Scientist: The target is a bacterial DUF5615 domain-containing protein: MNFFSDHDVYGQTIKFLHAHGHSVTRAQDVGLADAEDLEILRHATNHNLILLTRDSDFGILVFQQQEYSRGVIFLRVHPITLHAVHQQLLRVLAELTEAELYRSFITVESTRYRLRKLP

The starting minibinder is: MQARIDFVMGIADGYTFKEKQRMAGLAEAKYLELRAMLRAGEVTPEIIEEFEIHREVLRLLQEKLAEEAQ

Computed backbone of the complex, before any changes:
Amino acid sequence: MNFFSDHDVYGQTIKFLHAHGHSVTRAQDVGLADAEDLEILRHATNHNLILLTRDSDFGILVFQQQEYSRGVIFLRVHPITLHAVHQQLLRVLAELTEAELYRSFITVESTRYRLRKLP
Amino acid sequence: MQARIDFVMGIADGYTFKEKQRMAGLAEAKYLELRAMLRAGEVTPEIIEEFEIHREVLRLLQEKLAEEAQ
């Protein structure tokens, strides 16, 4: 699949996704290295990309965007939990269809993930 | 209106106290922006609904934060 990451997603996560057959466009790759969160969210939505982020602000920002969101994967991750969270991320990508991913706000933690459908 | 409130409050249920505090701050910022628009005469059904939704979300987040601070 093809994802869009904000500037805070670890390079190791991007490498991990590449190694598992996914593509990631980074905010810095499209001139958005210093962009505000709302601009990041709009870019992902306008280009039909699922947003990868470590920033919990996107939960309320998605709510505030009444129009369309293409889905968010919120990675609750730190350097010491990278491996565990990456395993949960693989579960998300294996267990959910592309249509479900596009309609959901998904929180990925070291021992589980949680899904909330967009309204 | 209620479905949007339920969505954001469902996300908040999984958030930490600090994350909920930040959500409340962002909800408040938007609430104040909408209030200023209404006070300036920019009154449409869409702006009224957004104002009411943000007012309710802010109220609910503040209740959760007050309960958790005890």
């Amino acid at each position: 699949m093809n994802f869009f990451s904000d500037h805070d997603v670890y390079g190791q996560t991007i490498k991990f996704l590449h190694a598992h057959g996914h593509s990631v466009t980074r905010a810095q790759d499209v001139g958005l290295a210093d962009a505000e969160d709302l601009e990041i969210l709009r870019h992902a939505t306008n280009h039909n990309l699922i947003l990868l982020t470590r920033d919990s602000d996107f939960g309320i920002l998605v709510f505030q965007q009444q129009e369309y969101s293409r889905g968010v994967i919120f990675l609750r991750v730190h350097p010491i939990t990278l491996h565990a969270v990456h395993q949960q991320l693989l579960r998300v990508l294996a267990e959910l269809t592309e249509a479900e991913l596009y309609r959901s706000f998904i929180t990925v933690e070291s021992t589980r993930y949680r899904l909330r459908k967009l309204p | 209106m209620q479905a949007r409130i339920d969505f954001v409050m469902g996300i908040a249920d999984g958030y930490t106290f600090k994350e909920k505090q930040r959500m409340a701050g962002l909800a408040e910022a938007k609430y104040l922006e909408l209030r200023a628009m209404l006070r300036a005469g920019e009154v449409t059904p869409e702006i009224i609904e957004e104002f009411e939704i943000h007012r309710e979300v802010l109220r609910l987040l503040q209740e959760k934060l007050a309960e958790e601070a005890q």

Colleague: All structures and effects on binding here are computed predictions, presumably reasonable but not measured.

Scientist: Glu19, in binder helix 2, touches target Ser56 and forms a salt bridge with target Arg76. True or false: serine in its place strengthens predicted binding.

Colleague: False; it gets much weaker. No reliable pose emerges, perhaps because short, neutral serine cannot keep the bridge.

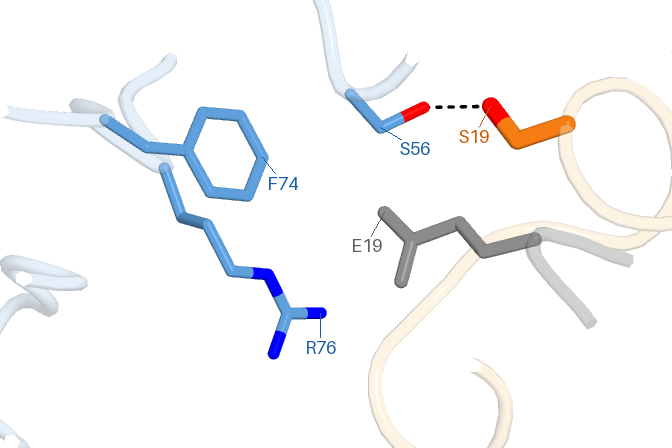
Serine (orange) in place of Glu19 (gray), with target Ser56, Phe74 and Arg76 in blue. Throughout, dashed lines are the polar contacts of just the one model drawn; some don't hold up in repeat predictions, and the text doesn't count them.

Scientist: Does leucine in place of that bridging Glu19 strengthen or weaken the modelled complex?

Colleague: It weakens it greatly, again leaving the pose uncertain. Greasy bulk fails too, suggesting that the charge matters.

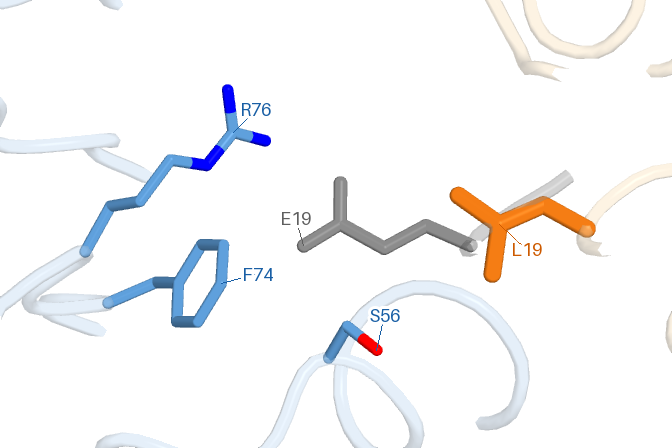
Leucine in place of Glu19, with target Ser56, Phe74 and Arg76.

Scientist: Arg4, in binder helix 1, hydrogen-bonds to the target's Gln66 and Phe63 backbone and touches its Pro119. Is predicted binding better with tyrosine there?

Colleague: No, about the same, so arginine stays. Tyrosine meets target Gln66 and bonds to the Gln64 backbone, while binder Phe7 loses contacts. Gains and losses may cancel.

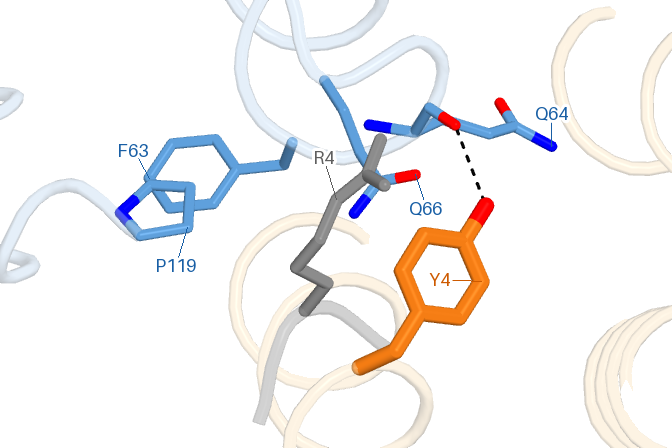
Tyrosine in place of Arg4, with target Phe63, Gln64, Gln66 and Pro119.

Scientist: Gly10, in binder helix 1, grazes target Arg116. True or false: aspartate there improves predicted binding.

Colleague: True, and this becomes the baseline. Asp10 makes a salt bridge and a backbone hydrogen bond with Arg116, so charge pairing probably explains the gain.

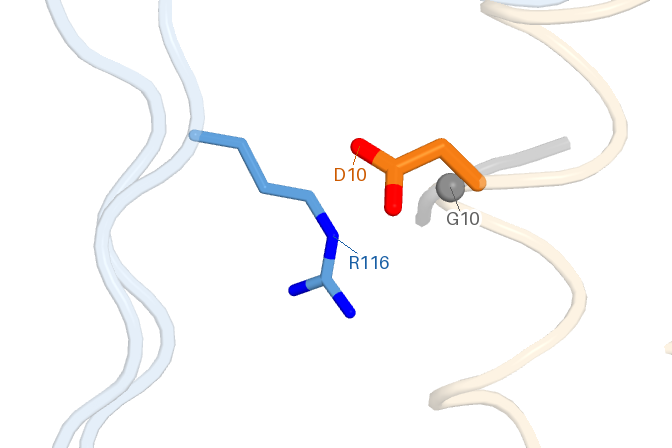
Aspartate in place of Gly10, with target Arg116.

Scientist: Leu26, in binder helix 2, rests on target Ile60. Does phenylalanine there strengthen or weaken the predicted complex?

Colleague: It weakens it sharply. The ring lies against target Gln64 and Gln65, and binder Arg22 also loses Ile60. In these surroundings, the ring may not fit where leucine sits.

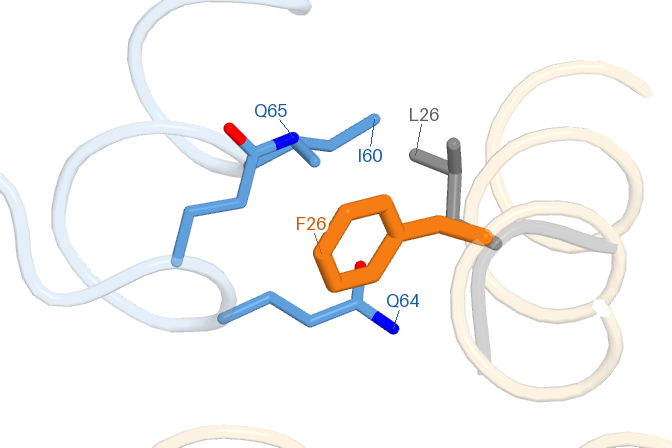
Phenylalanine in place of Leu26, with target Ile60, Gln64 and Gln65.

Scientist: In binder helix 1, Phe7 touches target Phe63 and Pro119, and Val8 touches target Gln64. Is modelled binding better with tryptophan in place of Phe7, isoleucine in place of Val8 and phenylalanine in place of Leu26?

Colleague: No, it's worse. Trp7 and Ile8 keep those partners, while Phe26 again leaves target Ile60, making it the likelier cause.

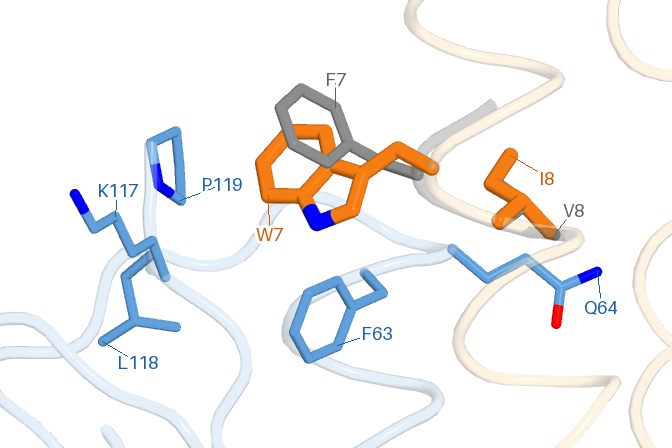
Tryptophan and isoleucine in place of Phe7 and Val8, with target Phe63, Gln64 and Pro119.

Scientist: Binder Arg4 bonds to target Gln66, Asp13 in helix 1 grazes target Arg114, and Met23 in helix 2 contacts target Ile60 and Gln64. True or false: leucine, glutamate and tyrosine in their respective places strengthen predicted binding.

Colleague: False; it gets far weaker. The binder shifts, with Leu4 on target Phe63 and Pro119, Tyr23 on target Gly59 and Ile60, and Glu13 still peripheral. Asp10 loses its backbone bond to target Arg116, which may contribute, but no single mutation can be blamed.

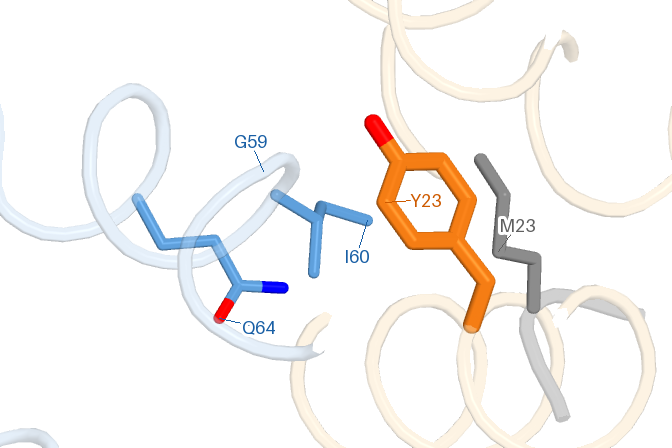
Tyrosine in place of Met23, with target Gly59, Ile60 and Gln64.

Scientist: Ile11, in binder helix 1, nestles against target Phe63, Phe105 and Arg116. Does valine there strengthen or weaken the modelled complex?

Colleague: It weakens it severely, with no dependable pose. Valine is one carbon smaller and may underfill this largely hydrophobic patch.

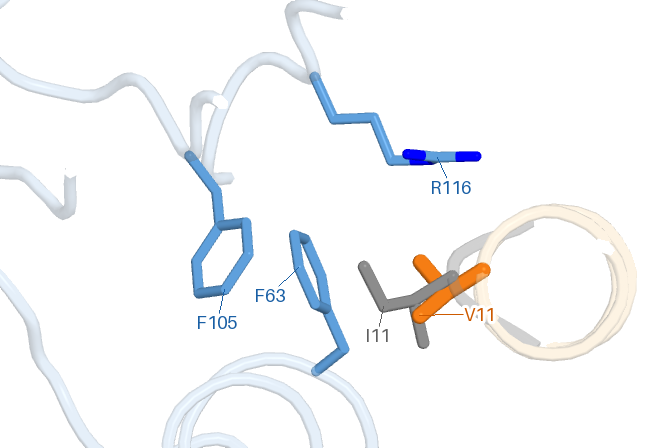
Valine in place of Ile11, with target Phe63, Phe105 and Arg116.

Scientist: In binder helix 1, Asp10 bridges to target Arg116, while Asp13 and Gly14 skim the target's arginines. Is predicted binding better with proline, glutamate and alanine in their respective places?

Colleague: No, worse. Pro10 touches Arg116 without the bridge or backbone bond, and Glu13 and Ala14 add no firm contact. The lost pairing may matter, and proline could distort the helix.

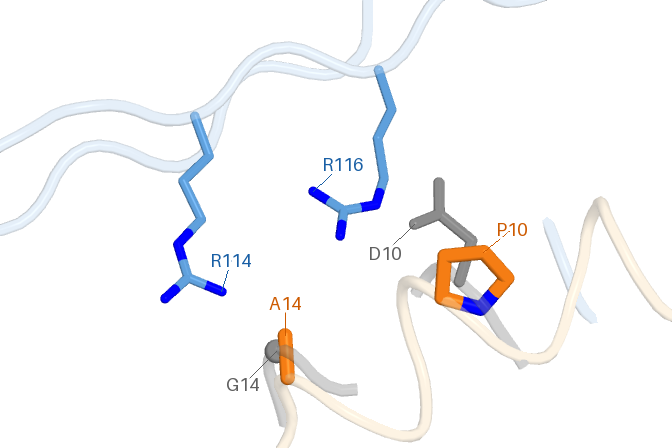
Proline and alanine in place of Asp10 and Gly14, with target Arg114 and Arg116.

Scientist: Take tryptophan, isoleucine and leucine in place of Phe7, Val8 and Ile11, which together cover target Phe63, Gln64, Phe105, Arg116 and Pro119. True or false: predicted binding strengthens.

Colleague: True, and all three join the baseline. Trp7 touches target Pro119, Ile8 target Gln64, and Leu11 target Gly59, Phe63 and Arg116. Binder Asp10 gains a bridge to target Arg114, so together they may seat the helix better.

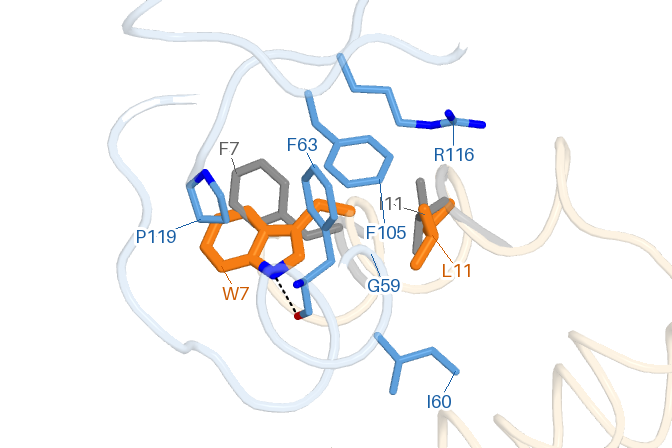
Leucine and tryptophan in place of Ile11 and Phe7, with target Gly59, Phe63, Arg116 and Pro119.

Scientist: Binder Ala12, in helix 1, has no steady partner, loop residue Thr16 brushes target Arg76, and Leu26 touches target Ile60. Do phenylalanine, isoleucine and phenylalanine, respectively, strengthen or weaken the modelled complex?

Colleague: They weaken it greatly. Ile16 meets target Arg76, Phe26 meets target Asp57 and Ile60, and Phe12 finds no lasting contact. Binder Glu19 loses a hydrogen bond to target Ser56, though that hardly explains so large a drop.

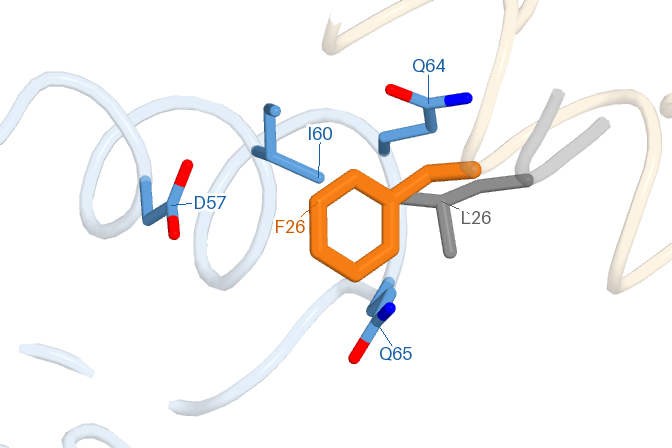
Phenylalanine in place of Leu26, with target Asp57, Ile60 and Gln64.

Scientist: Ala27, in binder helix 2, just reaches target Gln64. Is predicted binding better with valine there, plus isoleucine in place of Thr16 and phenylalanine in place of Leu26?

Colleague: No, far worse, and without a credible pose the cause is unclear.

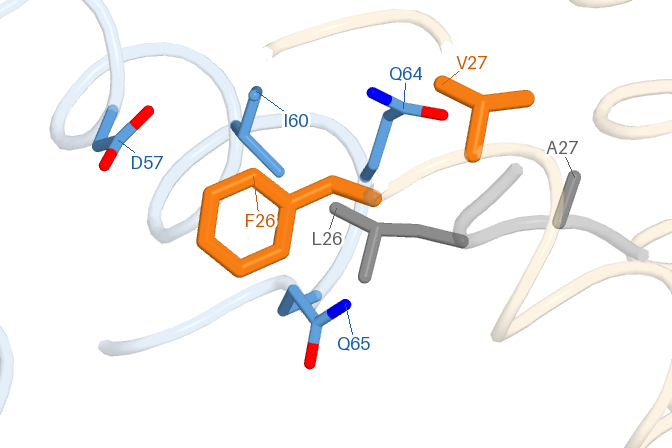
Phenylalanine and valine in place of Leu26 and Ala27, with target Asp57, Ile60 and Gln64.

Scientist: True or false: on this baseline, phenylalanine alone in place of Leu26, beside target Ile60, strengthens predicted binding.

Colleague: False; it weakens. The ring again moves to target Gln64 and Gln65, and binder Arg22 loses packing against target Asp57 and Ile60, which probably contributes.

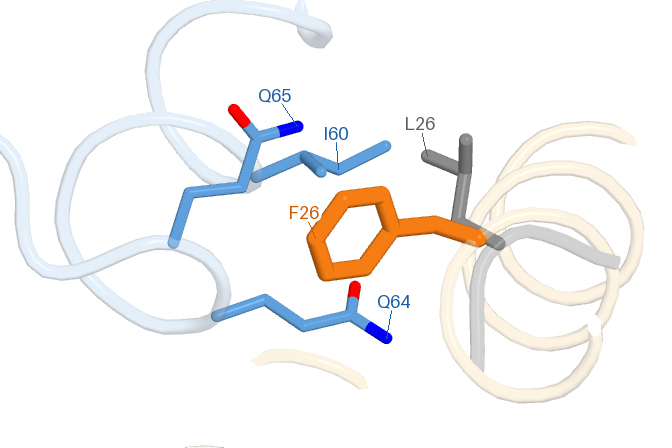
Phenylalanine in place of Leu26, with target Ile60, Gln64 and Gln65.

Scientist: Does phenylalanine alone in place of Ala12, which lacks a steady contact, strengthen or weaken the modelled complex?

Colleague: It weakens it drastically, leaving no trustworthy pose. The ring may crowd the interface or the binder's own fold.

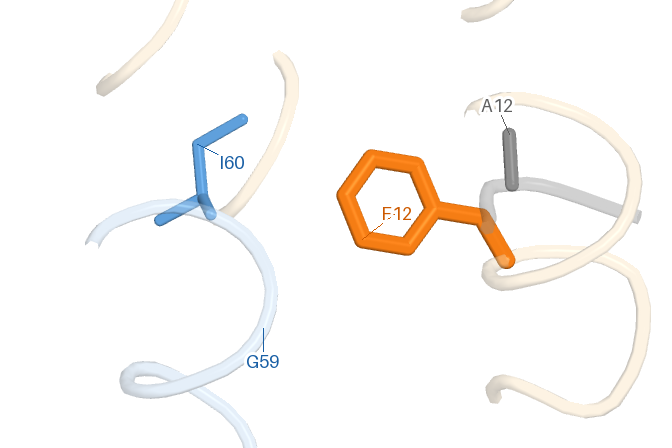
Phenylalanine in place of Ala12, with target Gly59 and Ile60.

Scientist: The binder's loop residue Tyr15 touches target Phe74 and Ser56, bonding to the latter's backbone, while its neighbours graze target Arg76. Is predicted binding better with glutamine, asparagine and tyrosine in place of Gly14, Tyr15 and Thr16?

Colleague: No, much worse, and the variant cannot be placed reliably. Losing Tyr15's anchoring or glycine's flexibility could be responsible.

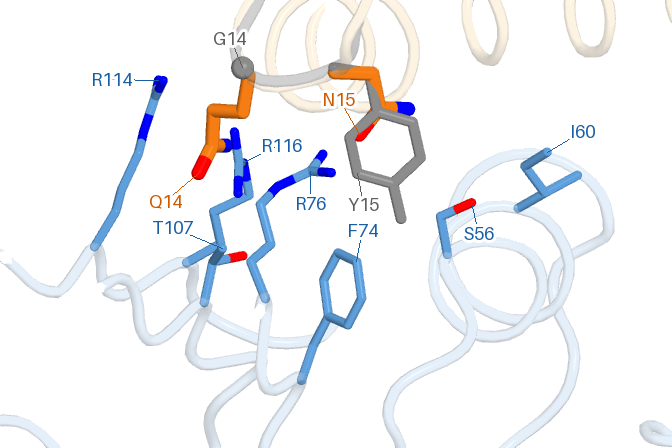
Asparagine and glutamine in place of Tyr15 and Gly14, overlaid on the baseline pose, with target Ser56, Phe74 and Arg76.

Scientist: Of binder Ala12, Leu26 and Ala27, only the leucine has a firm contact, target Ile60. True or false: phenylalanine in place of the first two and valine in place of the third strengthen predicted binding.

Colleague: False; it falls steeply, with no settled pose. Phe12 is the likely culprit, since it does the same alone.

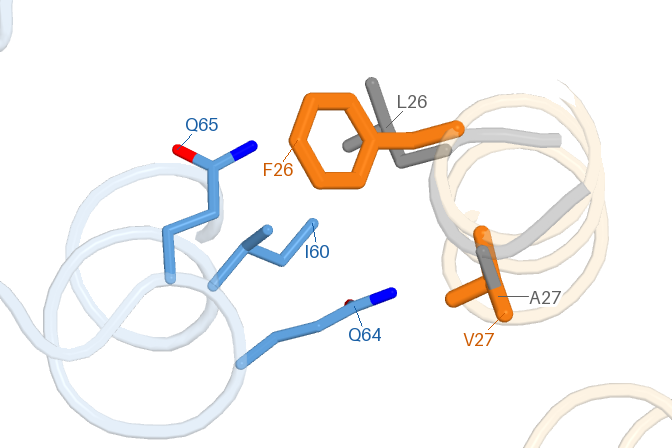
Phenylalanine and valine in place of Leu26 and Ala27, overlaid on the baseline pose, with target Ile60, Gln64 and Gln65.

Scientist: Binder Ile8 touches target Gln64. Does tryptophan there, with isoleucine in place of Thr16 and phenylalanine in place of Leu26, strengthen or weaken the modelled complex?

Colleague: It weakens it greatly. Trp8 covers target Ile60, Phe63 and Gln64, Phe26 reaches target Asp57, Ile60 and Gln64, and Ile16 has no steady partner. Losing Asp10's bridge to target Arg114 and Glu19's bond to target Ser56 may outweigh the added packing.

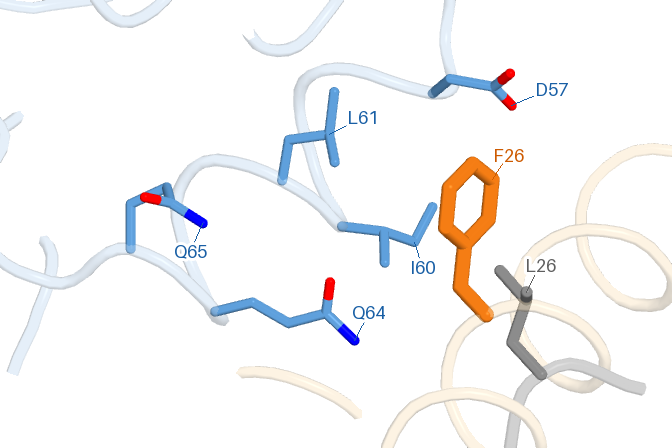
Phenylalanine in place of Leu26, with target Asp57, Ile60 and Gln64.

Scientist: Met37, in binder helix 2, makes no lasting target contact. Is predicted binding better with arginine there, plus phenylalanine and valine in place of Leu26 and Ala27, beside target Ile60 and Gln64?

Colleague: Better, yes, and this becomes the baseline. Phe26 lies across target Asp57, Ile60 and Leu61, with a backbone bond to target Gln64, and Val27 meets Ile60. That packing may help, yet the pair fares badly alongside Phe12 or Ile16. Arg37 has no steady target partner, and its share is unknown.

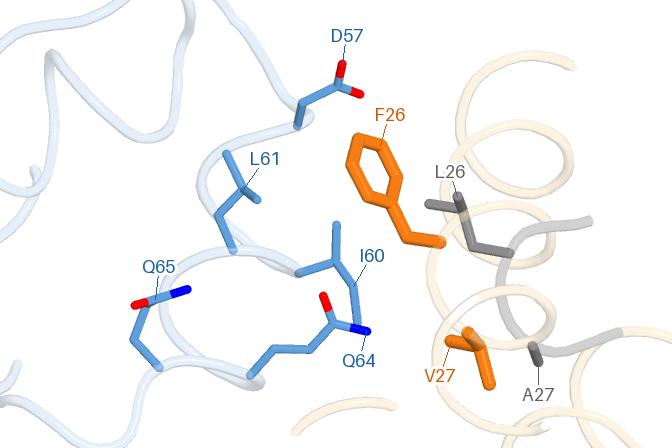
Phenylalanine and valine in place of Leu26 and Ala27, with target Asp57, Ile60, Leu61 and Gln64.

Scientist: Binder Arg4 and Tyr15 now bond to the backbones of target Phe63 and Ser56. True or false: leucine in place of both, and of Phe26, strengthens predicted binding.

Colleague: False; it gets far weaker. Leu4 keeps its packing, Leu15 only skims the target, and Leu26 loses target Leu61. All three positions lose hydrogen bonds, which plausibly adds to the damage.

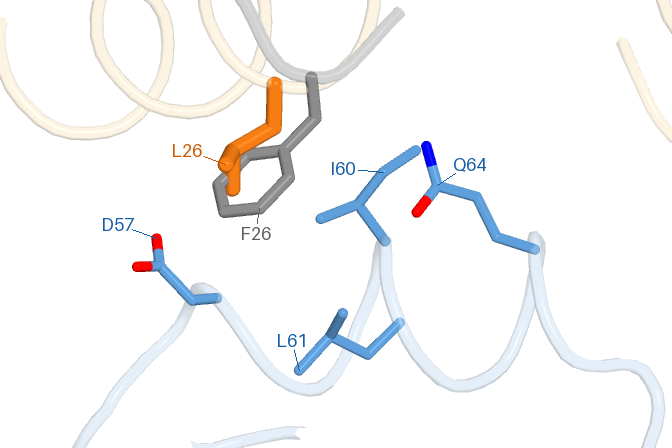
Leucine in place of Phe26, with target Asp57, Ile60, Leu61 and Gln64.

Scientist: Which design is best overall?

Colleague: The one carrying Trp7, Ile8, Asp10, Leu11, Phe26, Val27 and Arg37, predicted to bind far better than the start: MQARIDWIMDLADGYTFKEKQRMAGFVEAKYLELRARLRAGEVTPEIIEEFEIHREVLRLLQEKLAEEAQ

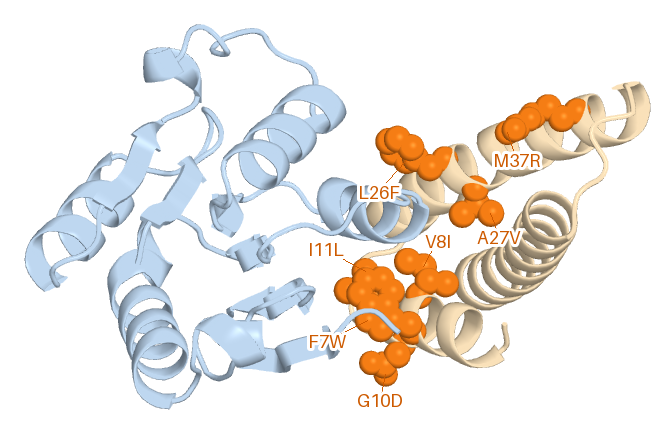
The final complex, with the target pale blue, the binder pale orange and mutated side chains as orange spheres.

Scientist: What does this target want from a binder?

Colleague: The predictions favor hydrophobic side chains at binder positions 7, 8 and 11, covering target Phe63, Phe105 and Pro119, and at 23, 26 and 27, around target Ile60. They also favor complementary charges: Asp10 for target Arg114 and Arg116, Glu19 for target Arg76, and Arg22 for target Asp57. Binder Arg4 and Tyr15 add hydrogen bonds to the target's backbone.

They disfavor removing the charge at 19, shrinking 11 or putting a large ring at 12, and every variant altering loop positions 15 or 16 fares badly, though always with other mutations. Phe26 is unfavorable alone, and is part of a gain only alongside Val27 and Arg37.